# Side-chain replacements in an antibody Fv directed at a KTSC domain

The surface covered by the binder consisted of a helical stretch rich in charged and aromatic side chains, together with neighbouring strands and loops. It belonged to a KTSC domain-containing protein from Betaproteobacteria, and the binder was an antibody Fv. All structures and effects on binding came from a computational model's assessment of the interface, and none was measured.

Target sequence: MEMRPMNGGNLKAAGYDERTRKLVIELTSGTFEYSGVSPEIWRRLASATSPWSYFRDNVDEEFVAKRVR

Starting Fv: VH: QVQLVQSGAEVKKPGSSVKVSCKASGYTFTRNEYHWVRQAPGQGLEWIGVIDAFDDKIAYNQKFKGRATITADKSTSTAYMELSSLRSEDTAVYYCARSDYGAAGAFGAIDVWGQGTLVTVSS VL: QIQLTQSPSSLSASVGDRVTITCSASSSSNSFYWYQQKPGKAPKAWIYKASNLASGVPSRFSGSGSGTDYTLTISSLQPEDFATYYCQQKKKSTVTFGGGTKVEIK

The helical part of the site ran from Pro51 to Glu62. Strands contributed Leu27, Phe32, Tyr34, Ala65 and Arg67, while loops supplied Asn7 to Asn10, Thr28, Ser29, Ser50, Phe63 and Val64.

Below, binder residues carry the prefix H: (heavy chain) or L: (light chain), target residues carry none, and numbering is sequential along each chain. Each step was built on and compared with the baseline, the best design up to that point.

## Step 1. H:glycine 102 to tryptophan

Replacing H:Gly102 in CDR-H3 with tryptophan was predicted to be neutral, and the starting design remained the baseline. Neither Fv could be placed reliably on the target, so no contacts could be assigned to the added indole ring.

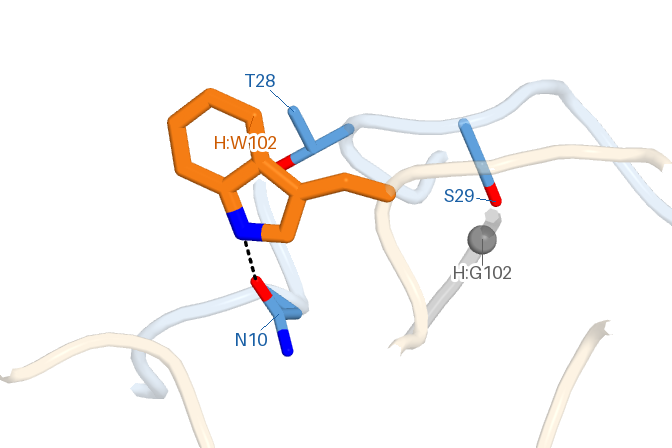
H:glycine 102 to tryptophan near Asn10, Thr28 and Ser29, with the old binder overlaid on the new pose (old side chain gray, new orange, target residues blue). Here and below, any dashes link polar atoms that lie close in one sampled model; a bond that most other predictions lack is treated as absent in the text.

## Step 2. H:tyrosine 101 to serine and H:glycine 102 to isoleucine

The pairing of H:Ser101 with H:Ile102 left predicted binding about the same and was not kept. It removed an aromatic ring from CDR-H3 and put a branched aliphatic group next door, but the binding mode remained uncertain.

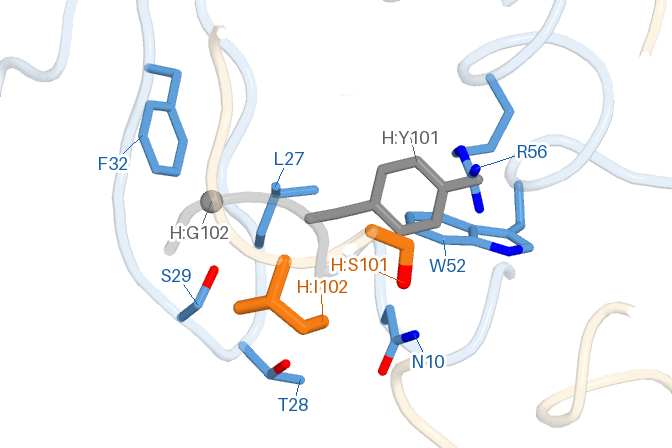
H:tyrosine 101 to serine and H:glycine 102 to isoleucine, with Leu27, Ser29, Trp52 and Arg56.

## Step 3. H:glycine 102 to histidine and L:lysine 49 to isoleucine

The variant carrying H:His102 and L:Ile49 was predicted to bind more weakly and was discarded. CDR-H3 gained an imidazole and CDR-L2 lost a positive charge. Without a dependable structure or separate variants, neither change could be held responsible.

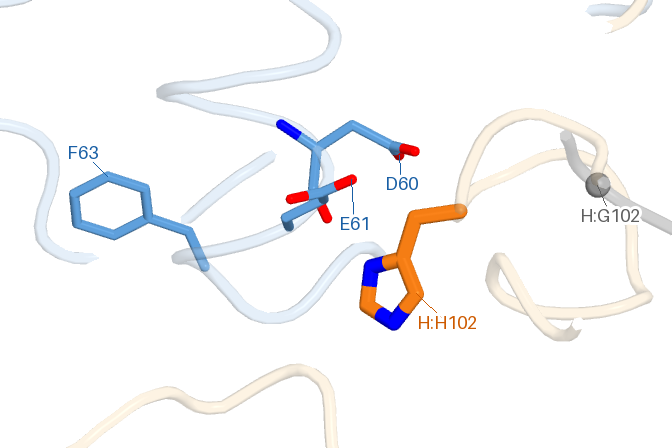
H:glycine 102 to histidine near Asp60, Glu61 and Phe63, with the old binder overlaid on the new pose.

## Step 4. L:serine 31 to glycine and L:lysine 91 to asparagine

With L:Gly31 and L:Asn91, the Fv was inferior by the score, and the baseline stood. The replacements took a hydroxyl from CDR-L1 and a charge from CDR-L3, but the complex was too poorly defined to explain the decline.

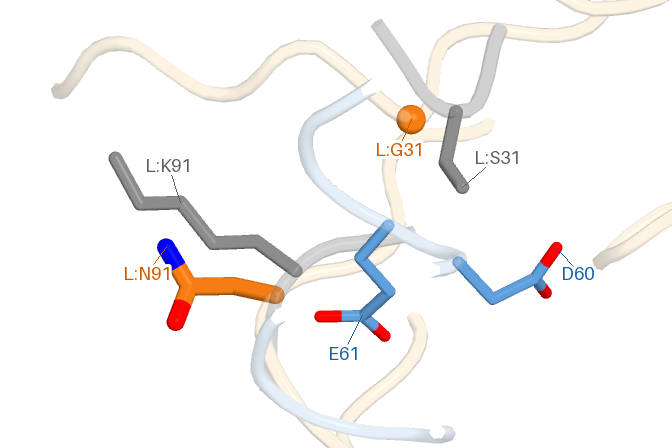
L:serine 31 to glycine and L:lysine 91 to asparagine, with Asp60 and Glu61.

## Step 5. H:tyrosine 101 to phenylalanine and H:alanine 104 to tryptophan

Introducing H:Phe101 and H:Trp104 into CDR-H3 was predicted to be neutral, and neither was retained. Unlike the baseline, however, this variant had an interpretable pose. H:Phe101 lay against Trp52 and Arg56, with its backbone hydrogen-bonded to Ser29, whereas H:Trp104 only grazed Arg67.

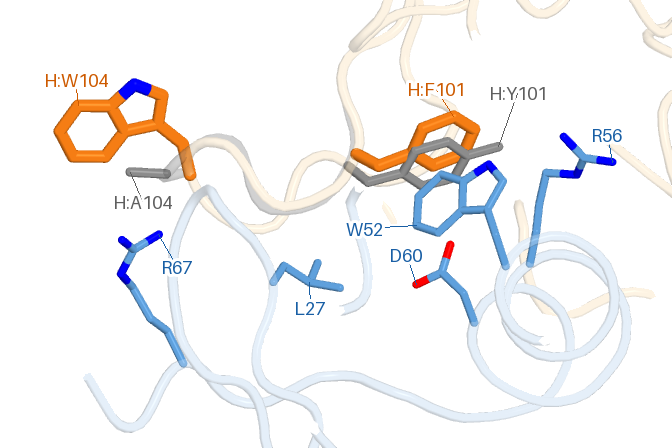
H:tyrosine 101 to phenylalanine and H:alanine 104 to tryptophan, with Trp52, Arg56 and Arg67.

## Step 6. H:aspartate 52 to tyrosine

Exchanging H:Asp52 in CDR-H2 for tyrosine was predicted to be beneficial, and the variant became the baseline. Its predecessor had no reliable placement, and in the new complex the tyrosine made only marginal contact with Ser50. Losing a carboxylate near a partly acidic helix may have helped, but the contacts themselves did not explain the gain.

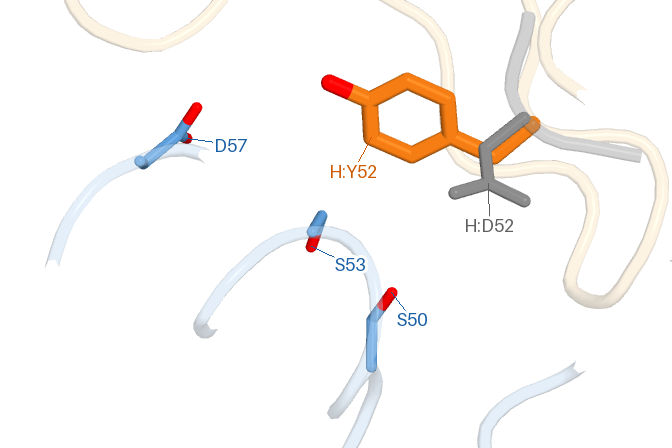
H:aspartate 52 to tyrosine near Ser50, Ser53 and Asp57, with the old binder overlaid on the new pose.

## Step 7. H:aspartate 55 to glutamate

With H:Asp55 lengthened to glutamate, the Fv was predicted to bind more tightly, and this CDR-H2 replacement was carried forward. The aspartate had hydrogen-bonded to Ser50. The glutamate rested against Ser50 and Trp52 and formed hydrogen bonds with the backbone of Trp52 and Ser53 and with the Ser53 side chain.

These residues lay at the beginning of the helix, where backbone amides generally lack partners and welcome a negative charge. The extra methylene probably let the carboxylate reach and cap that first turn.

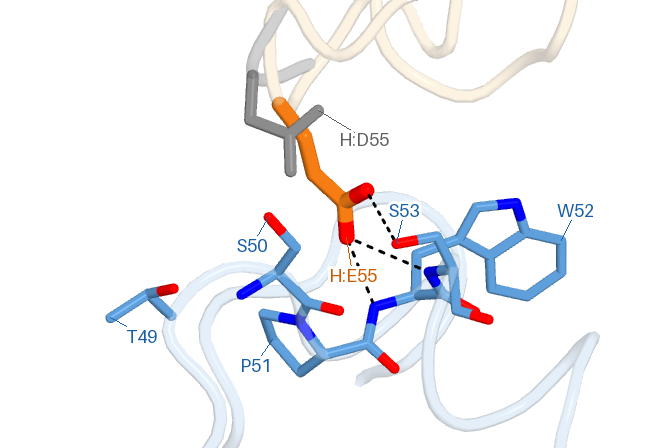
H:aspartate 55 to glutamate beside Ser50, Pro51, Trp52 and Ser53.

## Step 8. H:tyrosine 101 to tryptophan and L:asparagine 30 to lysine

The combination of H:Trp101 and L:Lys30 was superior by the score and became the baseline. Like the tyrosine before it, H:Trp101 lay against Trp52 and Arg56 and bonded to Ser29 through its backbone.

In CDR-L1, L:Asn30 had contacted Glu61 and hydrogen-bonded through its side chain to the backbone of Glu61 and Phe63. Lysine gave up those side-chain bonds, kept a backbone-to-backbone bond with Glu61, and stretched along Glu61, Glu62, Phe63 and Val64. A broader ring beside an arginine and a positive charge beside glutamates were both plausible advantages, but their contributions could not be separated.

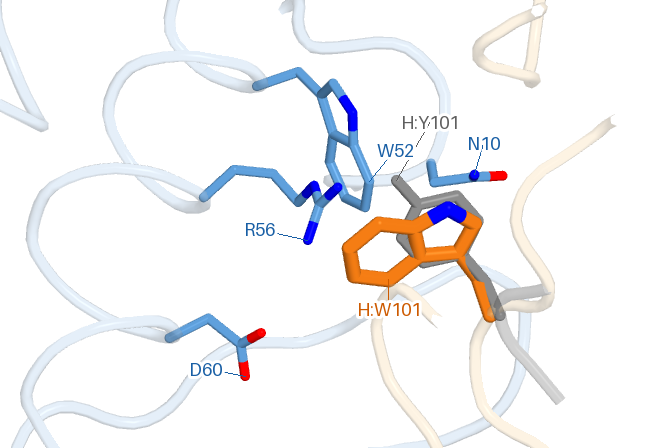
H:tyrosine 101 to tryptophan, with Asn10, Trp52, Arg56 and Asp60.

## Step 9. L:lysine 92 to histidine

Histidine in place of L:Lys92 in CDR-L3 was predicted to be neutral and was not adopted. It preserved the contact with Asp57 and the backbone hydrogen bond to Glu61, but lost the lysine's hydrogen bond to Asn58. That bond was apparently dispensable, although new contacts of H:Trp101 with Phe55 and Asp60 may have compensated.

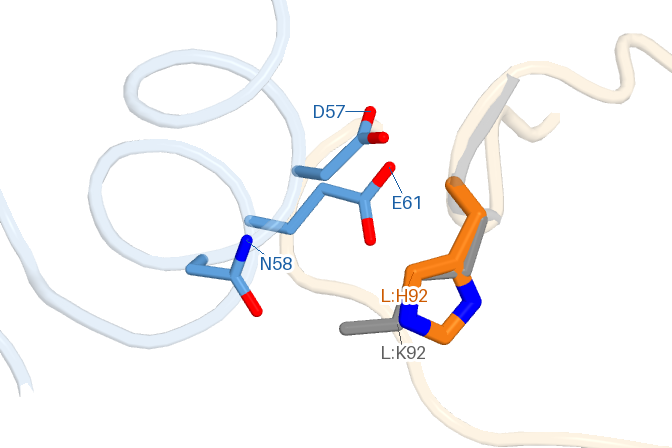
L:lysine 92 to histidine beside Asp57, Asn58 and Glu61.

## Step 10. L:lysine 90 to glutamate

Converting L:Lys90 in CDR-L3 to glutamate gave a design about equal by the score, so the lysine stayed. It had formed salt bridges with Asp57 and Glu61 while lying against the similarly charged Arg56. Glutamate inverted this arrangement, pairing with Arg56 but approaching Glu61. On this mixed patch, either charge seemed to bring both attraction and repulsion.

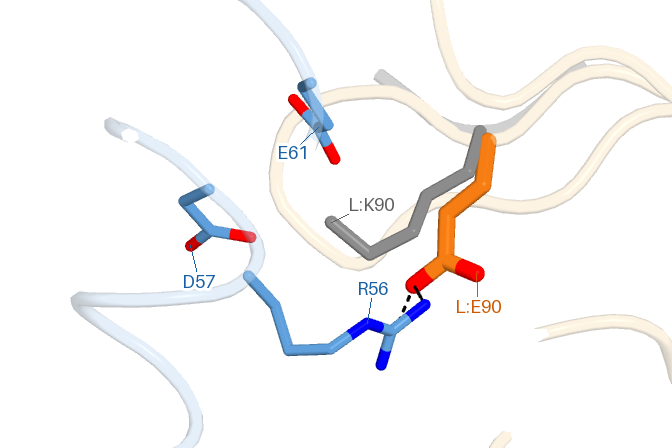
L:lysine 90 to glutamate among Arg56, Asp57 and Glu61.

## Step 11. H:phenylalanine 54 to leucine and L:serine 93 to asparagine

Together, H:Leu54 and L:Asn93 were predicted to be deleterious and were dropped. In CDR-H2, H:Phe54 had covered Asn7, Gly8 and Gly9, whereas leucine reached only Gly9. Nearby, H:Glu33 lost its hydrogen bond to Trp52, although H:Glu55 gained a salt bridge with Arg56. In CDR-L3, serine and asparagine alike merely brushed Asp57.

Glycines leave backbone exposed for a flat ring to lie on, so losing the phenyl group was the likelier cause, though it was not tested alone.

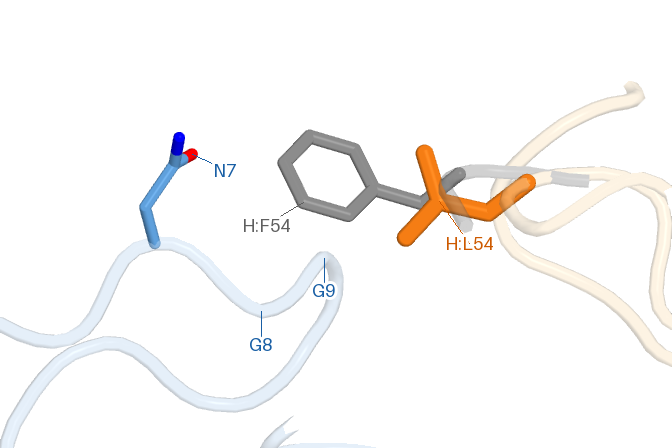
H:phenylalanine 54 to leucine beside Asn7, Gly8 and Gly9.

## Step 12. H:glutamate 55 to threonine

When H:Glu55 became threonine, the Fv was predicted to bind more weakly, and glutamate was retained. Threonine still touched Ser50 but made none of the hydrogen bonds to Trp52 and Ser53. As aspartate had also ranked below glutamate, the start of the helix appeared to require reach as well as polarity.

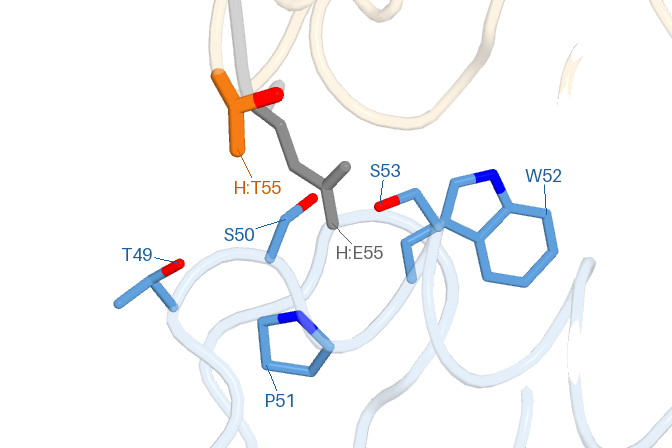
H:glutamate 55 to threonine, with Ser50, Trp52 and Ser53.

## Step 13. L:serine 31 to tyrosine

Enlarging L:Ser31 to tyrosine was predicted to be strongly deleterious, and the baseline was unchanged. The serine had sat just within reach of Arg56, Asp60 and Glu61. Tyrosine hydrogen-bonded to Asp60 and pressed against Glu61, but the Fv shifted on the target. Although new backbone hydrogen bonds formed elsewhere, H:Trp101 lost its bond to Ser29 and H:Phe107 left Leu27 and Phe32. The ring probably could not fit without displacing CDR-H3.

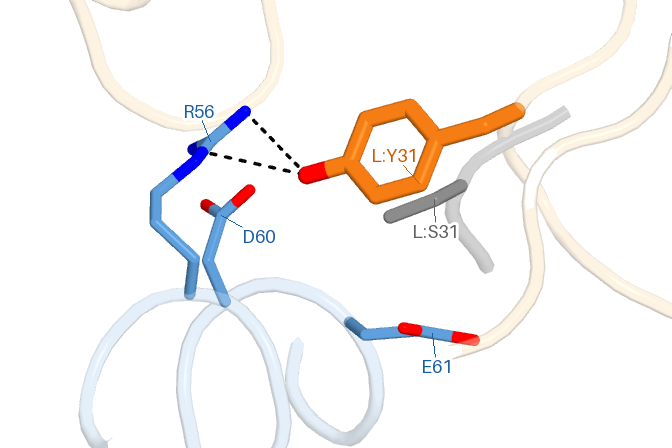
L:serine 31 to tyrosine near Arg56, Asp60 and Glu61.

## Step 14. H:arginine 31 to threonine

The replacement of H:Arg31 in CDR-H1 by threonine was predicted to be neutral and was not kept. Arginine had bonded to Asn10 through its backbone while holding its charge close to Lys12. Threonine scarcely met Asn10, so relief of repulsion may have balanced the lost bond.

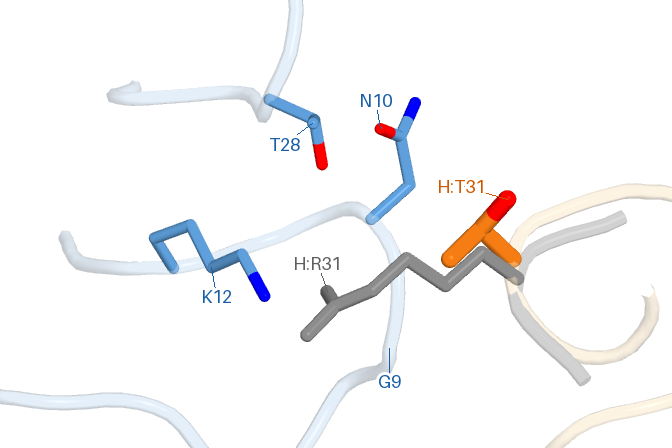
H:arginine 31 to threonine, with Gly9, Asn10, Lys12 and Thr28.

## Step 15. L:lysine 90 to serine

Shortening L:Lys90 to serine left predicted binding essentially unchanged, and the baseline stood. The salt bridges to Asp57 and Glu61 disappeared, as did the unfavourable charge beside Arg56, leaving only faint contact with Arg56 and Glu61. Positive, negative and uncharged residues had now ranked alike here, which suggested that the lysine's salt bridges brought little net benefit.

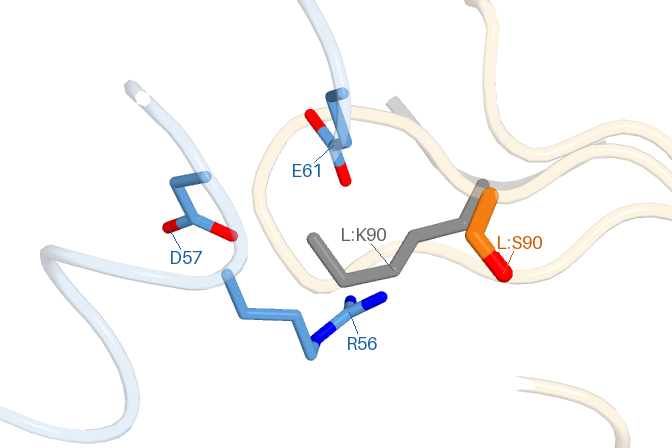
L:lysine 90 to serine near Arg56, Asp57 and Glu61.

## Step 16. L:lysine 49 to glycine

With glycine replacing L:Lys49, the Fv was predicted to bind far more weakly and was set aside. The lysine had held Asp60 through both a salt bridge and a hydrogen bond to that residue's backbone. Glycine made no persistent contact, and H:Trp101 also lost its bond to Ser29.

The lysine therefore appeared to anchor the pose, although glycine might additionally have loosened CDR-L2. The decline in step 3, where isoleucine replaced it alongside another change, was compatible with this reading.

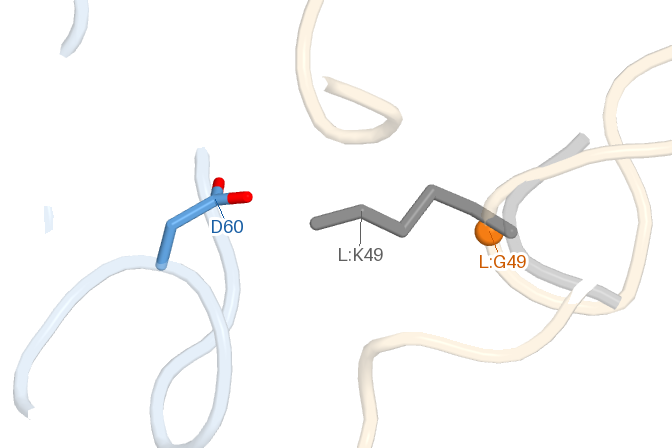
L:lysine 49 to glycine beside Asp60.

## Step 17. H:phenylalanine 54 to glycine and H:glutamate 55 to aspartate

The variant with H:Gly54 and H:Asp55 was markedly inferior by the score and was rejected. Glycine no longer covered Asn7, Gly8 and Gly9, while aspartate bonded to Ser50 instead of Trp52 and Ser53. H:Lys57 also lost its hydrogen bond to Ser53. In view of steps 7 and 11, both replacements probably contributed, in unknown proportions.

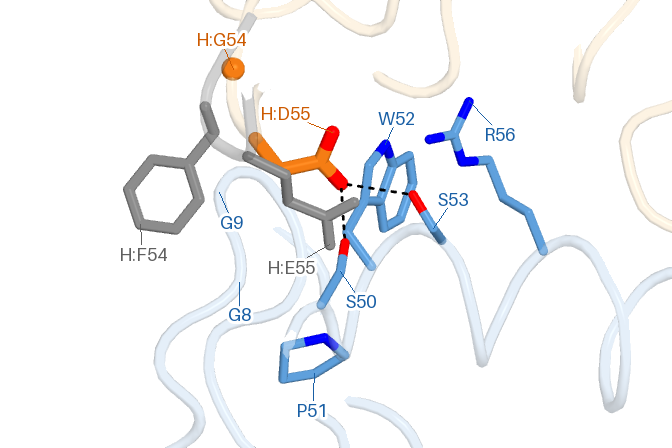
H:phenylalanine 54 to glycine and H:glutamate 55 to aspartate, with Gly8, Gly9, Ser50, Trp52 and Ser53.

## Step 18. H:serine 99 to aspartate and H:glycine 102 to threonine

Placing H:Asp99 and H:Thr102 in CDR-H3 was predicted to be beneficial, and both were kept. H:Ser99 had only skirted Arg56, and the aspartate was similarly peripheral to Trp52. Threonine retained the glycine's glancing contact with Ser29 and also brushed Arg67.

Elsewhere, H:Trp101 gained Phe55, L:Ser31 settled against Glu61 and H:Arg31 traded its Asn10 bond for contact with Thr28, while H:Phe107 lost Leu27 and Asp60. The direct contacts offered little explanation. An effect on loop shape was possible, but neither replacement could be credited alone.

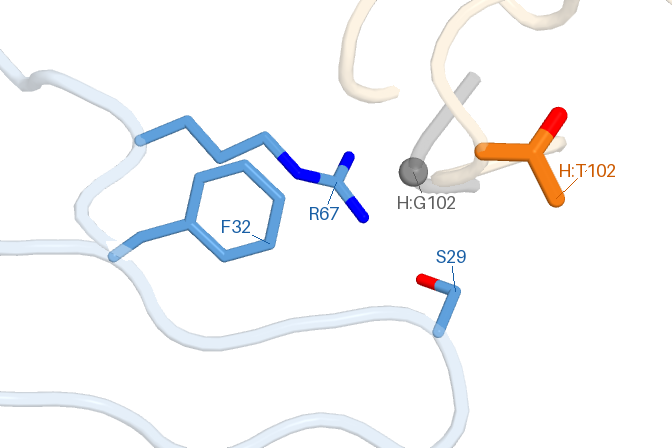
H:glycine 102 to threonine, with Ser29, Phe32 and Arg67.

## The highest-ranked design

The Fv from step 18 ranked highest and was predicted to bind far more tightly than the starting design. It differed from that design at H:Tyr52, H:Glu55, H:Asp99, H:Trp101, H:Thr102 and L:Lys30.

Final Fv: VH: QVQLVQSGAEVKKPGSSVKVSCKASGYTFTRNEYHWVRQAPGQGLEWIGVIYAFEDKIAYNQKFKGRATITADKSTSTAYMELSSLRSEDTAVYYCARDDWTAAGAFGAIDVWGQGTLVTVSS VL: QIQLTQSPSSLSASVGDRVTITCSASSSSKSFYWYQQKPGKAPKAWIYKASNLASGVPSRFSGSGSGTDYTLTISSLQPEDFATYYCQQKKKSTVTFGGGTKVEIK

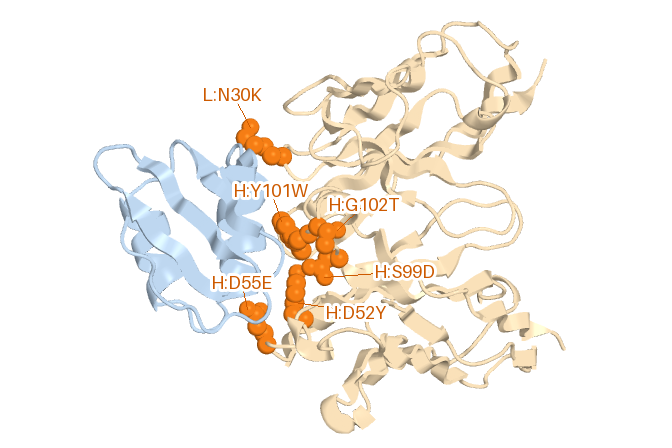
The whole final complex, with the target pale blue, the binder pale orange and side chains that differ from the start as orange spheres.

## What the predictions favoured against this target

At the start of the helix, the predictions favoured a long acidic side chain, H:Glu55, able to reach the backbone of Trp52 and Ser53. At the acidic far end they favoured a positive charge, most clearly L:Lys49 on Asp60, with L:Lys30 and L:Lys91 engaging the nearby glutamates.

Aromatic residues supplied much of the remaining modelled interface. H:Phe54 covered the glycine-rich loop, H:Tyr52 met Trp52, H:Trp101 lay among Leu27, Trp52, Phe55 and Arg56, and H:Phe107 rested on Phe32 and Ala65. H:Glu33 added polar links to Trp52 and Arg56. Of these, only H:Tyr52 was tested in isolation, and the support for H:Asp99 and H:Thr102 applied only to the pair.

L:Lys90, L:Lys92 and H:Arg31 tolerated the replacements tried. The predictions argued against shortening H:Glu55, removing the side chain of L:Lys49 and, less certainly, giving up the ring of H:Phe54. They also favoured keeping the small L:Ser31, where a bulky ring gained local contacts at the apparent expense of the wider interface.